Designing a nanobody against an actinomycete plasmid stabilization protein

The target is a plasmid stabilization system protein from Actinomycetes: MTYRLKYDLAAEAVHDAMPPAASERLSLALAAACEDPIGATEPYGEDDGVVRMLVTEHAIVVLLVGQVTKTLTVLQLSYTG

The starting nanobody, numbered sequentially along its chain, is: DVQLVESGGGLVNPGGSLRLSCAASGRTSSRDDYGWFRQAPGKEREFVVAIGWSGYTADAVSLEGRFTISRDNAKNTVYLQINSLRPEDTAVYYCASFWFDKSRHRGELTLTIYWGQGTLVTVSS

Folding the sequences together gives this model.
């Protein structure tokens, strides 16, 4: 079942401000994570299946997996240049 | 509406290689994203690899780079090269086409995804 994607606070603005190529790469990775939140991401800290990390060439993303709500929330988004 | 048809599955020996094809038709665009997923018996469908319209790829880290996606926009076809096949790679492999759409809630996106029928890959001993 596909997860809905949500952005916390200012994270969407960070994604919207990325150069087009970096934005596309992040969107591709986020799409994969929405369909497979565990297989398409890495643990952030302990491997609890809830807080995940997603790394692209130009971004580091911290994600919250809401299994009950079927939502994947971008908690933090860092554009790394 | 997008139609996706996978082909190239079959029985292979461990250590072998296989190339799967996915022919896309219908309302396709050179700006579409594609991916490969797989489902082993009794397991959830899992992400394998995806490719964006610019050719950038994303892959599942646990699969150790043995899976390579490519696309040929002139033929509207996406490929999956599977190398160093192992028995645990036995699964139905699905091609997908996808994009994000805006939800009615601010800051929320919904993934629209179309699936192929799948092609079976069996790795025997």
């Amino acid at each position: 079942m596909t997860y809905r994607l949500k952005y916390d606070l200012a994270a969407e603005a960070v994604h919207d401000a990325m150069p087009p190529a970096a934005s596309e790469r992040l969107s591709l990775a986020l799409a994969a994570a929405c369909e497979d939140p565990i297989g398409a991401t890495e643990p952030y800290g302990e491997d609890d299946g809830v807080v995940r990390m997603l790394v692209t060439e130009h971004a580091i993303v911290v994600l919250l997996v809401g299994q009950v709500t079927k939502t994947l929330t971008v908690l933090q988004l860092s554009y790394t240049g | 509406d997008v139609q996706l048809v996978e082909s190239g599955g079959g029985l292979v020996n461990p250590g072998g290689s296989l190339r799967l094809s996915c022919a896309a038709s219908g309302r396709t665009s050179s700006r579409d994203d594609y991916g490969w997923f797989r489902q082993a018996p009794g397991k959830e469908r899992e992400f394998v690899v995806a490719i964006g319209w610019s050719g950038y790829t994303a892959d599942a880290v646990s699969l150790e780079g043995r899976f390579t996606i490519s696309r040929d926009n002139a033929k509207n076809t996406v490929y999956l090269q599977i190398n160093s096949l192992r028995p645990e790679d036995t699964a139905v492999y699905y091609c997908a086409s996808f994009w994000f759409d805006k939800s009615r809630h601010r800051g929320e996106l919904t993934l629209t995804i179309y699936w192929g029928q799948g092609t079976l890959v069996t790795v025997s001993s």

All structures here are computed, and every change in binding reflects a prediction about the interface rather than a measurement.

1. We begin in CDR1 with D33I. The binder's D33 rests against target L28, with its negative charge close to that of target E24. The swap is expected to reduce affinity sharply. The complex can no longer be placed reliably, so we have no contacts to explain why removing a seemingly awkward charge costs so much.

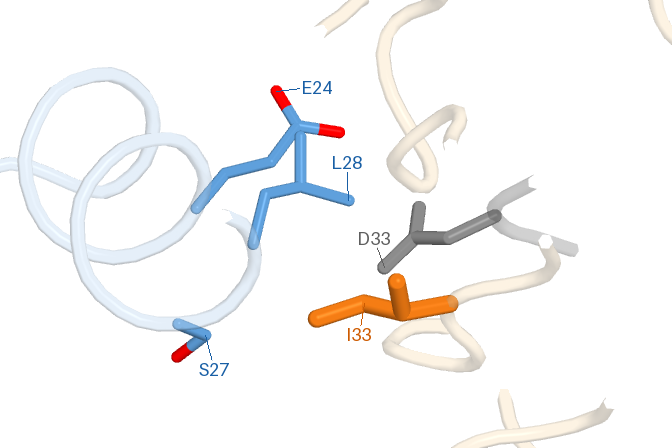
D33I beside target E24, S27 and L28, with the old side chain gray, the new one orange and target residues blue. In every panel, a dashed line is a polar contact in that particular model; the description keeps to bonds found in a majority of the models.

2. Next comes I51L in CDR2, where the isoleucine only grazes target L28. This design is expected to be a much weaker binder. Leucine makes the same marginal contact, so the interface offers no explanation; perhaps isoleucine's shape helps support the loop.

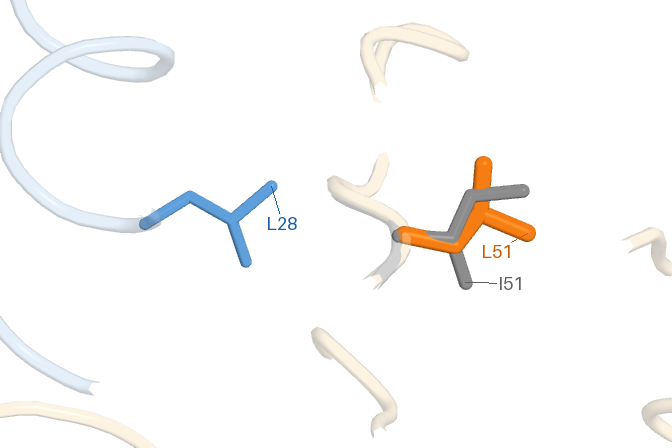
I51L near target L28.

3. In CDR3 we try I113L, replacing a side chain that lies against E35 on a target helix. The modelled interface deteriorates. Leucine keeps that contact and also reaches target T2, so touching more of the target is evidently not enough.

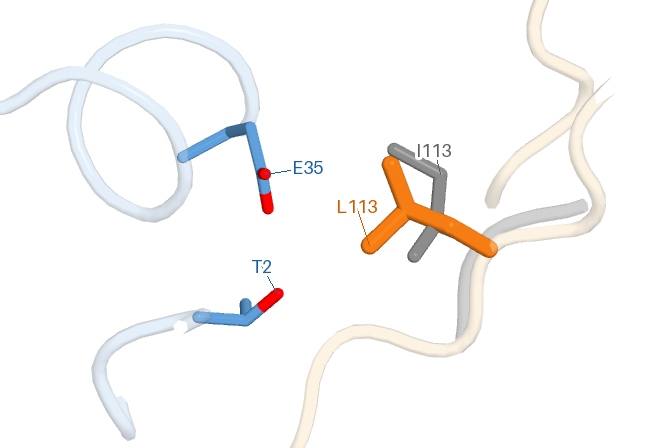
I113L with target T2 and E35.

4. E108D shortens a CDR3 residue that lies along R4 and K6 of a target strand and forms a salt bridge with R4. The predicted effect is negative. Aspartate retains these interactions, though its shorter reach may make their geometry less comfortable. The starting design is still the current lead.

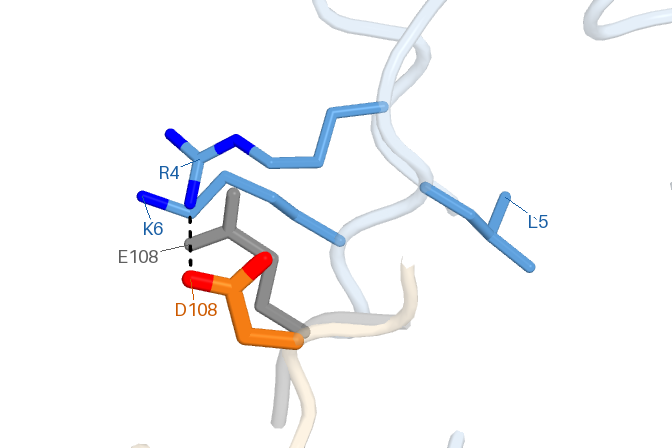
E108D alongside target R4, L5 and K6.

5. Back in CDR2, G52S adds a side chain where glycine scarcely meets the target's helical residues E24 and L28. The swap is expected to enhance affinity. Serine nestles against both and hydrogen-bonds to E24, while binder W53 gives up a hydrogen bond to that glutamate and D33 is no longer close to it. A small hydroxyl group probably suits this spot by filling space and partnering the carboxylate. This becomes the current lead.

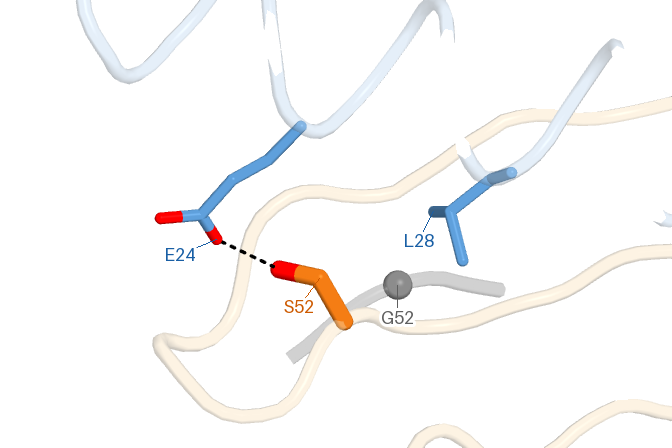
G52S beside target E24 and L28.

6. Now we pair L109F with L111V in CDR3. Binder L109 meets target L5 through both its side chain and a backbone hydrogen bond, and L111 touches target T2 and A31. The design underperforms badly in silico. No dependable binding arrangement emerges, and we cannot separate the larger residue at 109 from the smaller one at 111 as the cause.

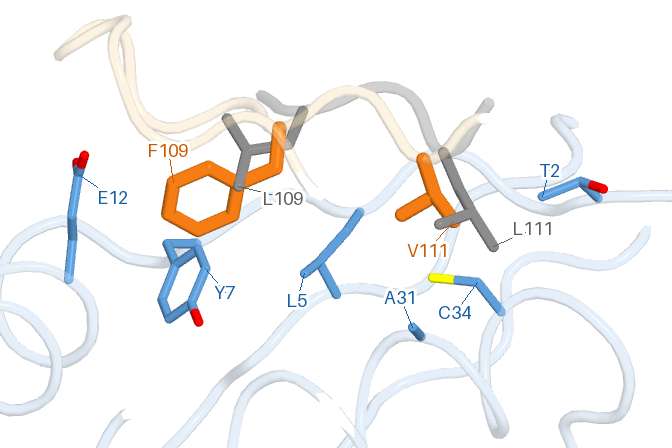
L109F and L111V among target T2, L5, Y7, E12, A31 and C34.

7. This design combines F100W and I113T, both in CDR3. F100 occupies a hydrophobic patch formed by target L5, L30, A31 and C34, while I113 lies against target E35. The modelled interface improves. Tryptophan covers L5, L30 and A31 and hydrogen-bonds to the backbone of target S27, and threonine adds a hydrogen bond to E35. Each plausibly helps by supplying a donor while preserving packing, but neither is tested alone. Both swaps enter the current lead.

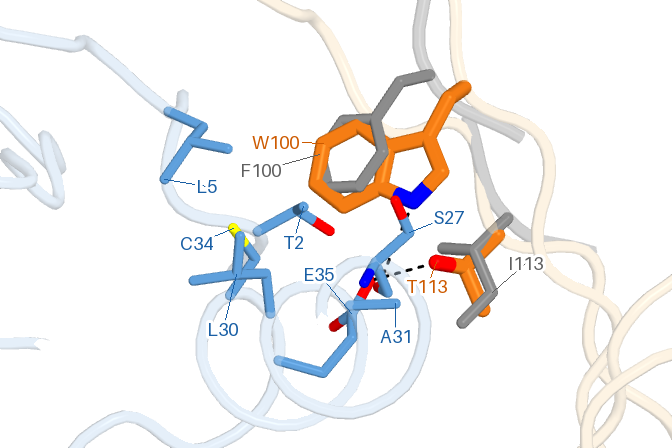
F100W and I113T with target T2, L5, S27, L30, A31, C34 and E35.

8. We return to CDR1 with D33F. In the current lead, the aspartate touches only target L28. The new design outperforms it in silico. Phenylalanine spreads across S27, L28 and A31 on the target helix, and binder W100 now reaches target C34. Given the earlier isoleucine result, the benefit probably comes from the ring's broad, flat shape more than from hydrophobicity alone. We carry F33 forward in the current lead.

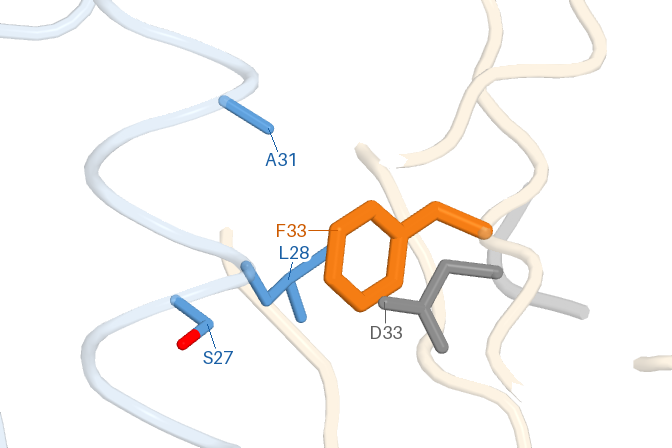
D33F beside target S27, L28 and A31.

9. W100L replaces the CDR3 tryptophan that covers target L5, L30, A31 and C34 and bonds to the S27 backbone. The predicted effect is strongly negative. Leucine touches just S27 and A31 and has no side-chain donor. It likely leaves the patch between the target's strand and helix underfilled, although binder L111 now reaches C34.

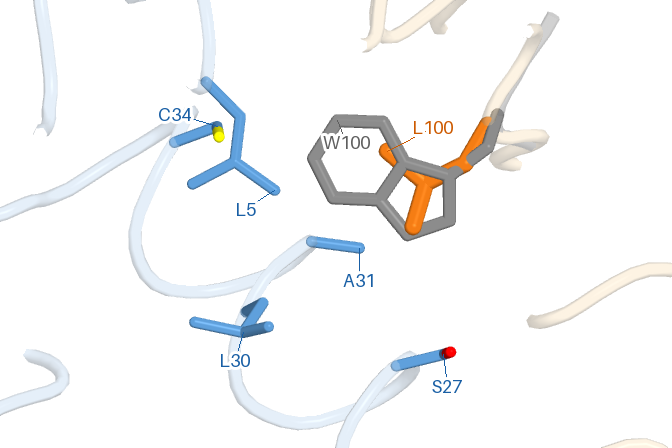
W100L with target L5, S27, L30, A31 and C34.

10. With T113Y we enlarge the CDR3 residue that both touches and hydrogen-bonds to target E35. This is expected to be a weaker binder. Tyrosine keeps a hydrogen bond but loses the close packing, and the binder's framework residue F47 loses its contacts with target D36 and A40. The bulky ring may be shifting this edge of the interface.

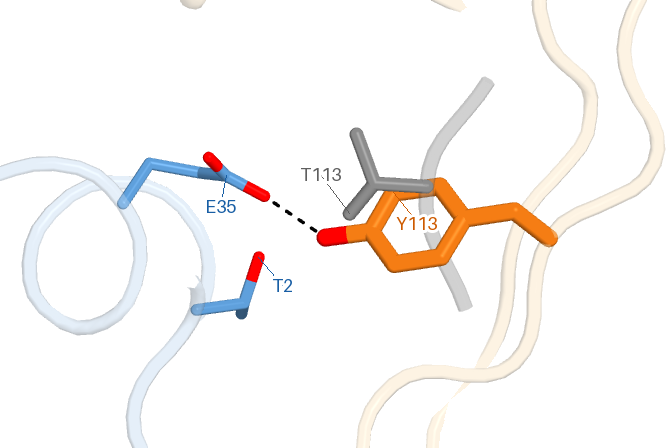
T113Y near target T2 and E35.

11. Y56E puts an acid in CDR2, where tyrosine lies across target A21, E24 and R25. The modelled interface deteriorates. Glutamate forms a salt bridge with R25 but gives up A21. The new charge pair apparently does not repay the lost aromatic surface, and it also brings a negative charge near E24.

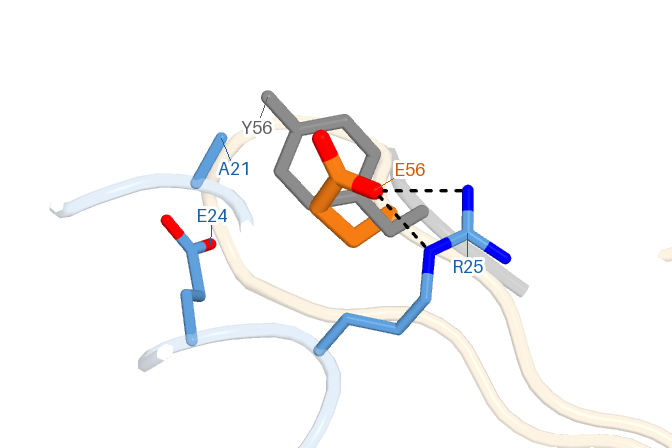
Y56E with target A21, E24 and R25.

12. F33Q exchanges the CDR1 ring lying over target S27, L28 and A31 for a neutral polar side chain. We expect it to reduce affinity. Glutamine reaches only L28, much as aspartate did, and binder W100 loses target C34. This supports the idea that aromatic coverage of the helix matters, beyond simply removing a charge.

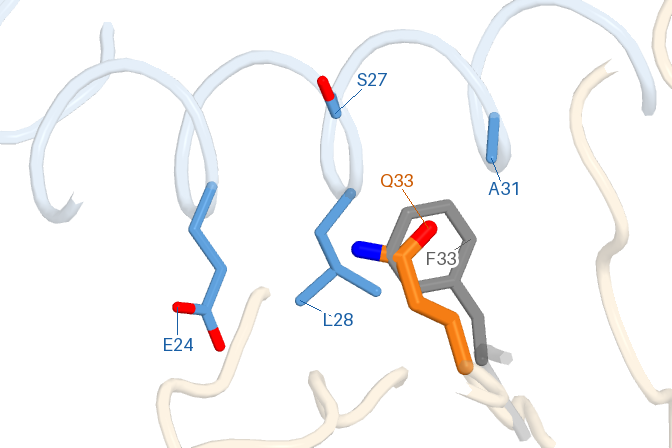
F33Q beside target E24, S27, L28 and A31.

13. G107D alters a CDR3 glycine whose backbone hydrogen-bonds to the backbone of target Y7. The design underperforms in silico. That bond survives, but the new carboxylate sits close to target E12, making charge repulsion a likely cause.

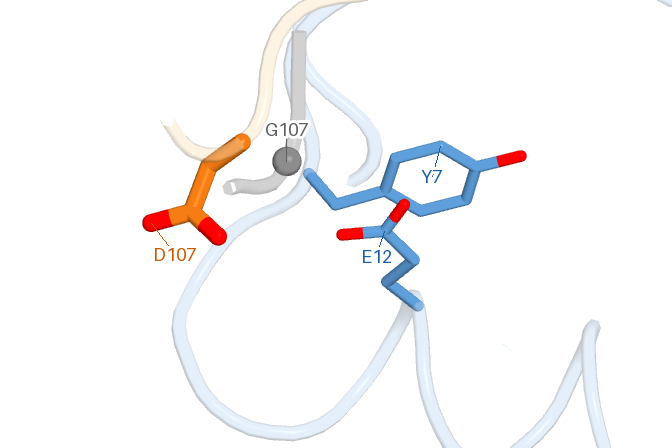
G107D near target Y7 and E12.

14. Here W100H comes with L111F. Binder W100 fills the patch around target L5 and A31, and L111 touches target T2, A31 and E35. The predicted effect is negative. Histidine makes no persistent contact with the target, while phenylalanine meets A31 and C34 but leaves T2 and E35. Binder R104 gains a salt bridge with target E12. The vacated patch may outweigh that gain, though either swap could contribute.

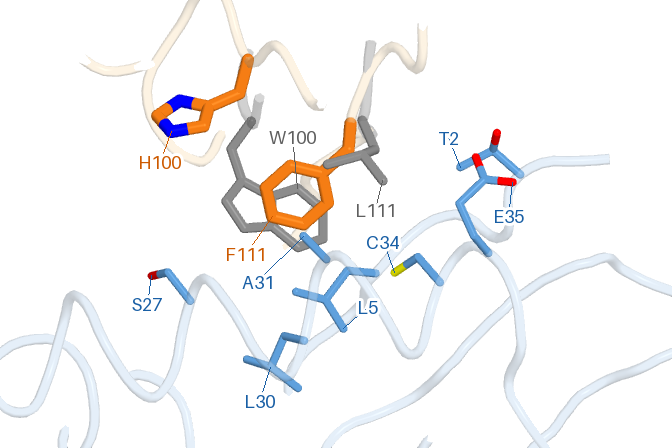
W100H and L111F among target T2, L5, S27, L30, A31, C34 and E35.

15. We revisit W100L, this time with L109Y. The tryptophan spans the hydrophobic patch, and binder L109 holds target L5 by backbone and side chain. Predicted affinity is essentially unchanged. Leucine at 100 touches target L5 and A31; tyrosine keeps the L5 interactions, extends to target Y7 and hydrogen-bonds to target E12. Since W100L alone is so costly in the model, L109Y appears to compensate, probably through that added reach. The current lead stays as it is.

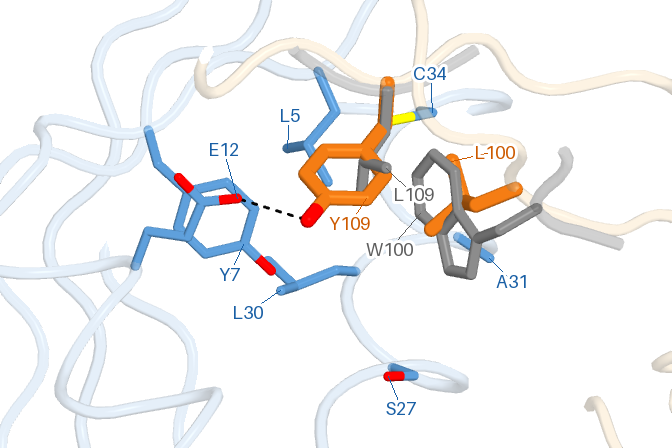
W100L and L109Y with target L5, Y7, E12, S27, L30, A31 and C34.

16. Now L109Y accompanies S52T, with W100 in place. Binder S52 hydrogen-bonds to target E24 and touches L28, while L109 lies against target L5. The pair is expected to reduce affinity. Threonine reproduces serine's contacts. Tyrosine keeps the backbone bond and reaches Y7 and E12, but no longer rests against L5. That loss or threonine's extra methyl group could be responsible, so tyrosine's earlier benefit may depend on its neighbors.

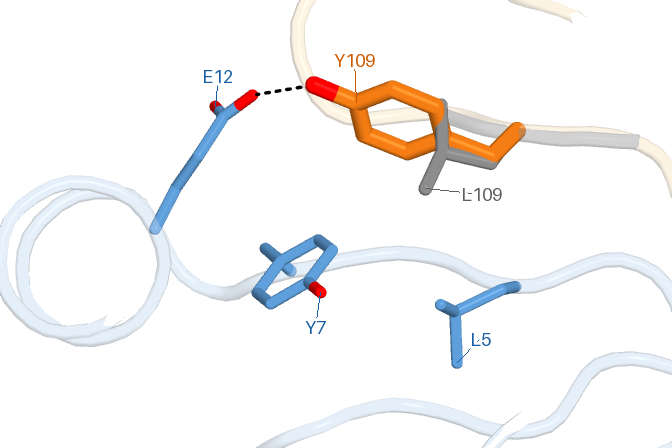
L109Y beside target L5, Y7 and E12.

17. S52R and L109Y replace the same serine at target E24 and L28 and the same leucine at target L5. The modelled interface deteriorates severely. Arginine forms a salt bridge with E24 but leaves L28, and binder S54 loses its backbone hydrogen bond to E24. Tyrosine sits much as before. Only position 52 differs from the previous design, which suggests that arginine is too large here despite its complementary charge.

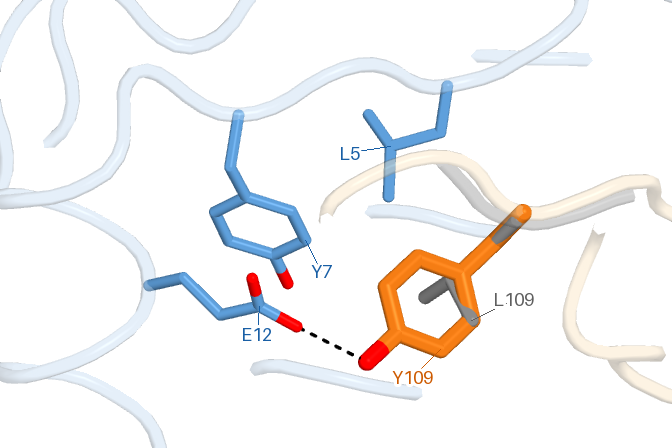
L109Y with target L5, Y7 and E12, in the design that also carries S52R.

18. This design pairs A50D in CDR2 with F98I in CDR3. The alanine touches target L28 and the phenylalanine touches target A31. It is expected to be a far weaker binder, and its position on the target becomes uncertain. Burying a charge against leucine could be costly, as could losing the aromatic ring, but we cannot apportion the effect.

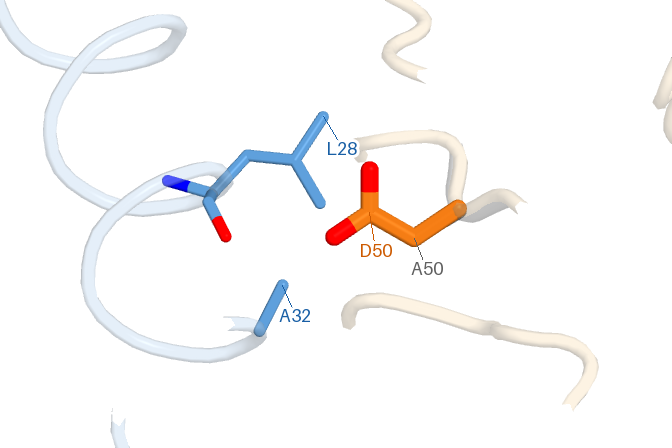
A50D near target L28 and A32, with the variant superimposed on the earlier design's pose.

The best design overall is therefore design 8, carrying D33F, G52S, F100W and I113T. Its interface is confidently modelled, and it is predicted to bind much better than the starting nanobody.

Its sequence is: DVQLVESGGGLVNPGGSLRLSCAASGRTSSRDFYGWFRQAPGKEREFVVAISWSGYTADAVSLEGRFTISRDNAKNTVYLQINSLRPEDTAVYYCASFWWDKSRHRGELTLTTYWGQGTLVTVSS

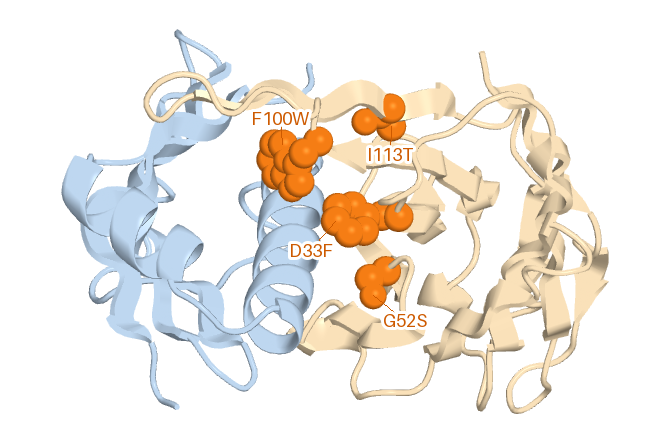
The final complex, with the target pale blue, the binder pale orange and side chains that differ from the start as orange spheres.

So what does this target want? The predictions favor broad aromatic coverage of its helix and neighboring strand: binder F33 over target S27, L28 and A31, W100 in the L5, L30, A31 and C34 patch, and Y56 across A21, E24 and R25. They favor small hydroxyl side chains at the target's glutamates, with serine at binder position 52 for E24 and, less cleanly isolated, threonine at 113 for E35. The favored design also keeps the backbone pairing of binder G107 and L109 with target Y7 and L5, and retains A50, I51, F98, E108 and L111.

The predictions argue against bulky residues at 52 and 113, isoleucine or glutamine at 33, and shrinking 100 without compensation nearby. They also disfavor acids at binder positions 56 and 107, close to target E24 and E12. On this modelled surface, a new salt bridge is a poor trade for a side chain that already fits.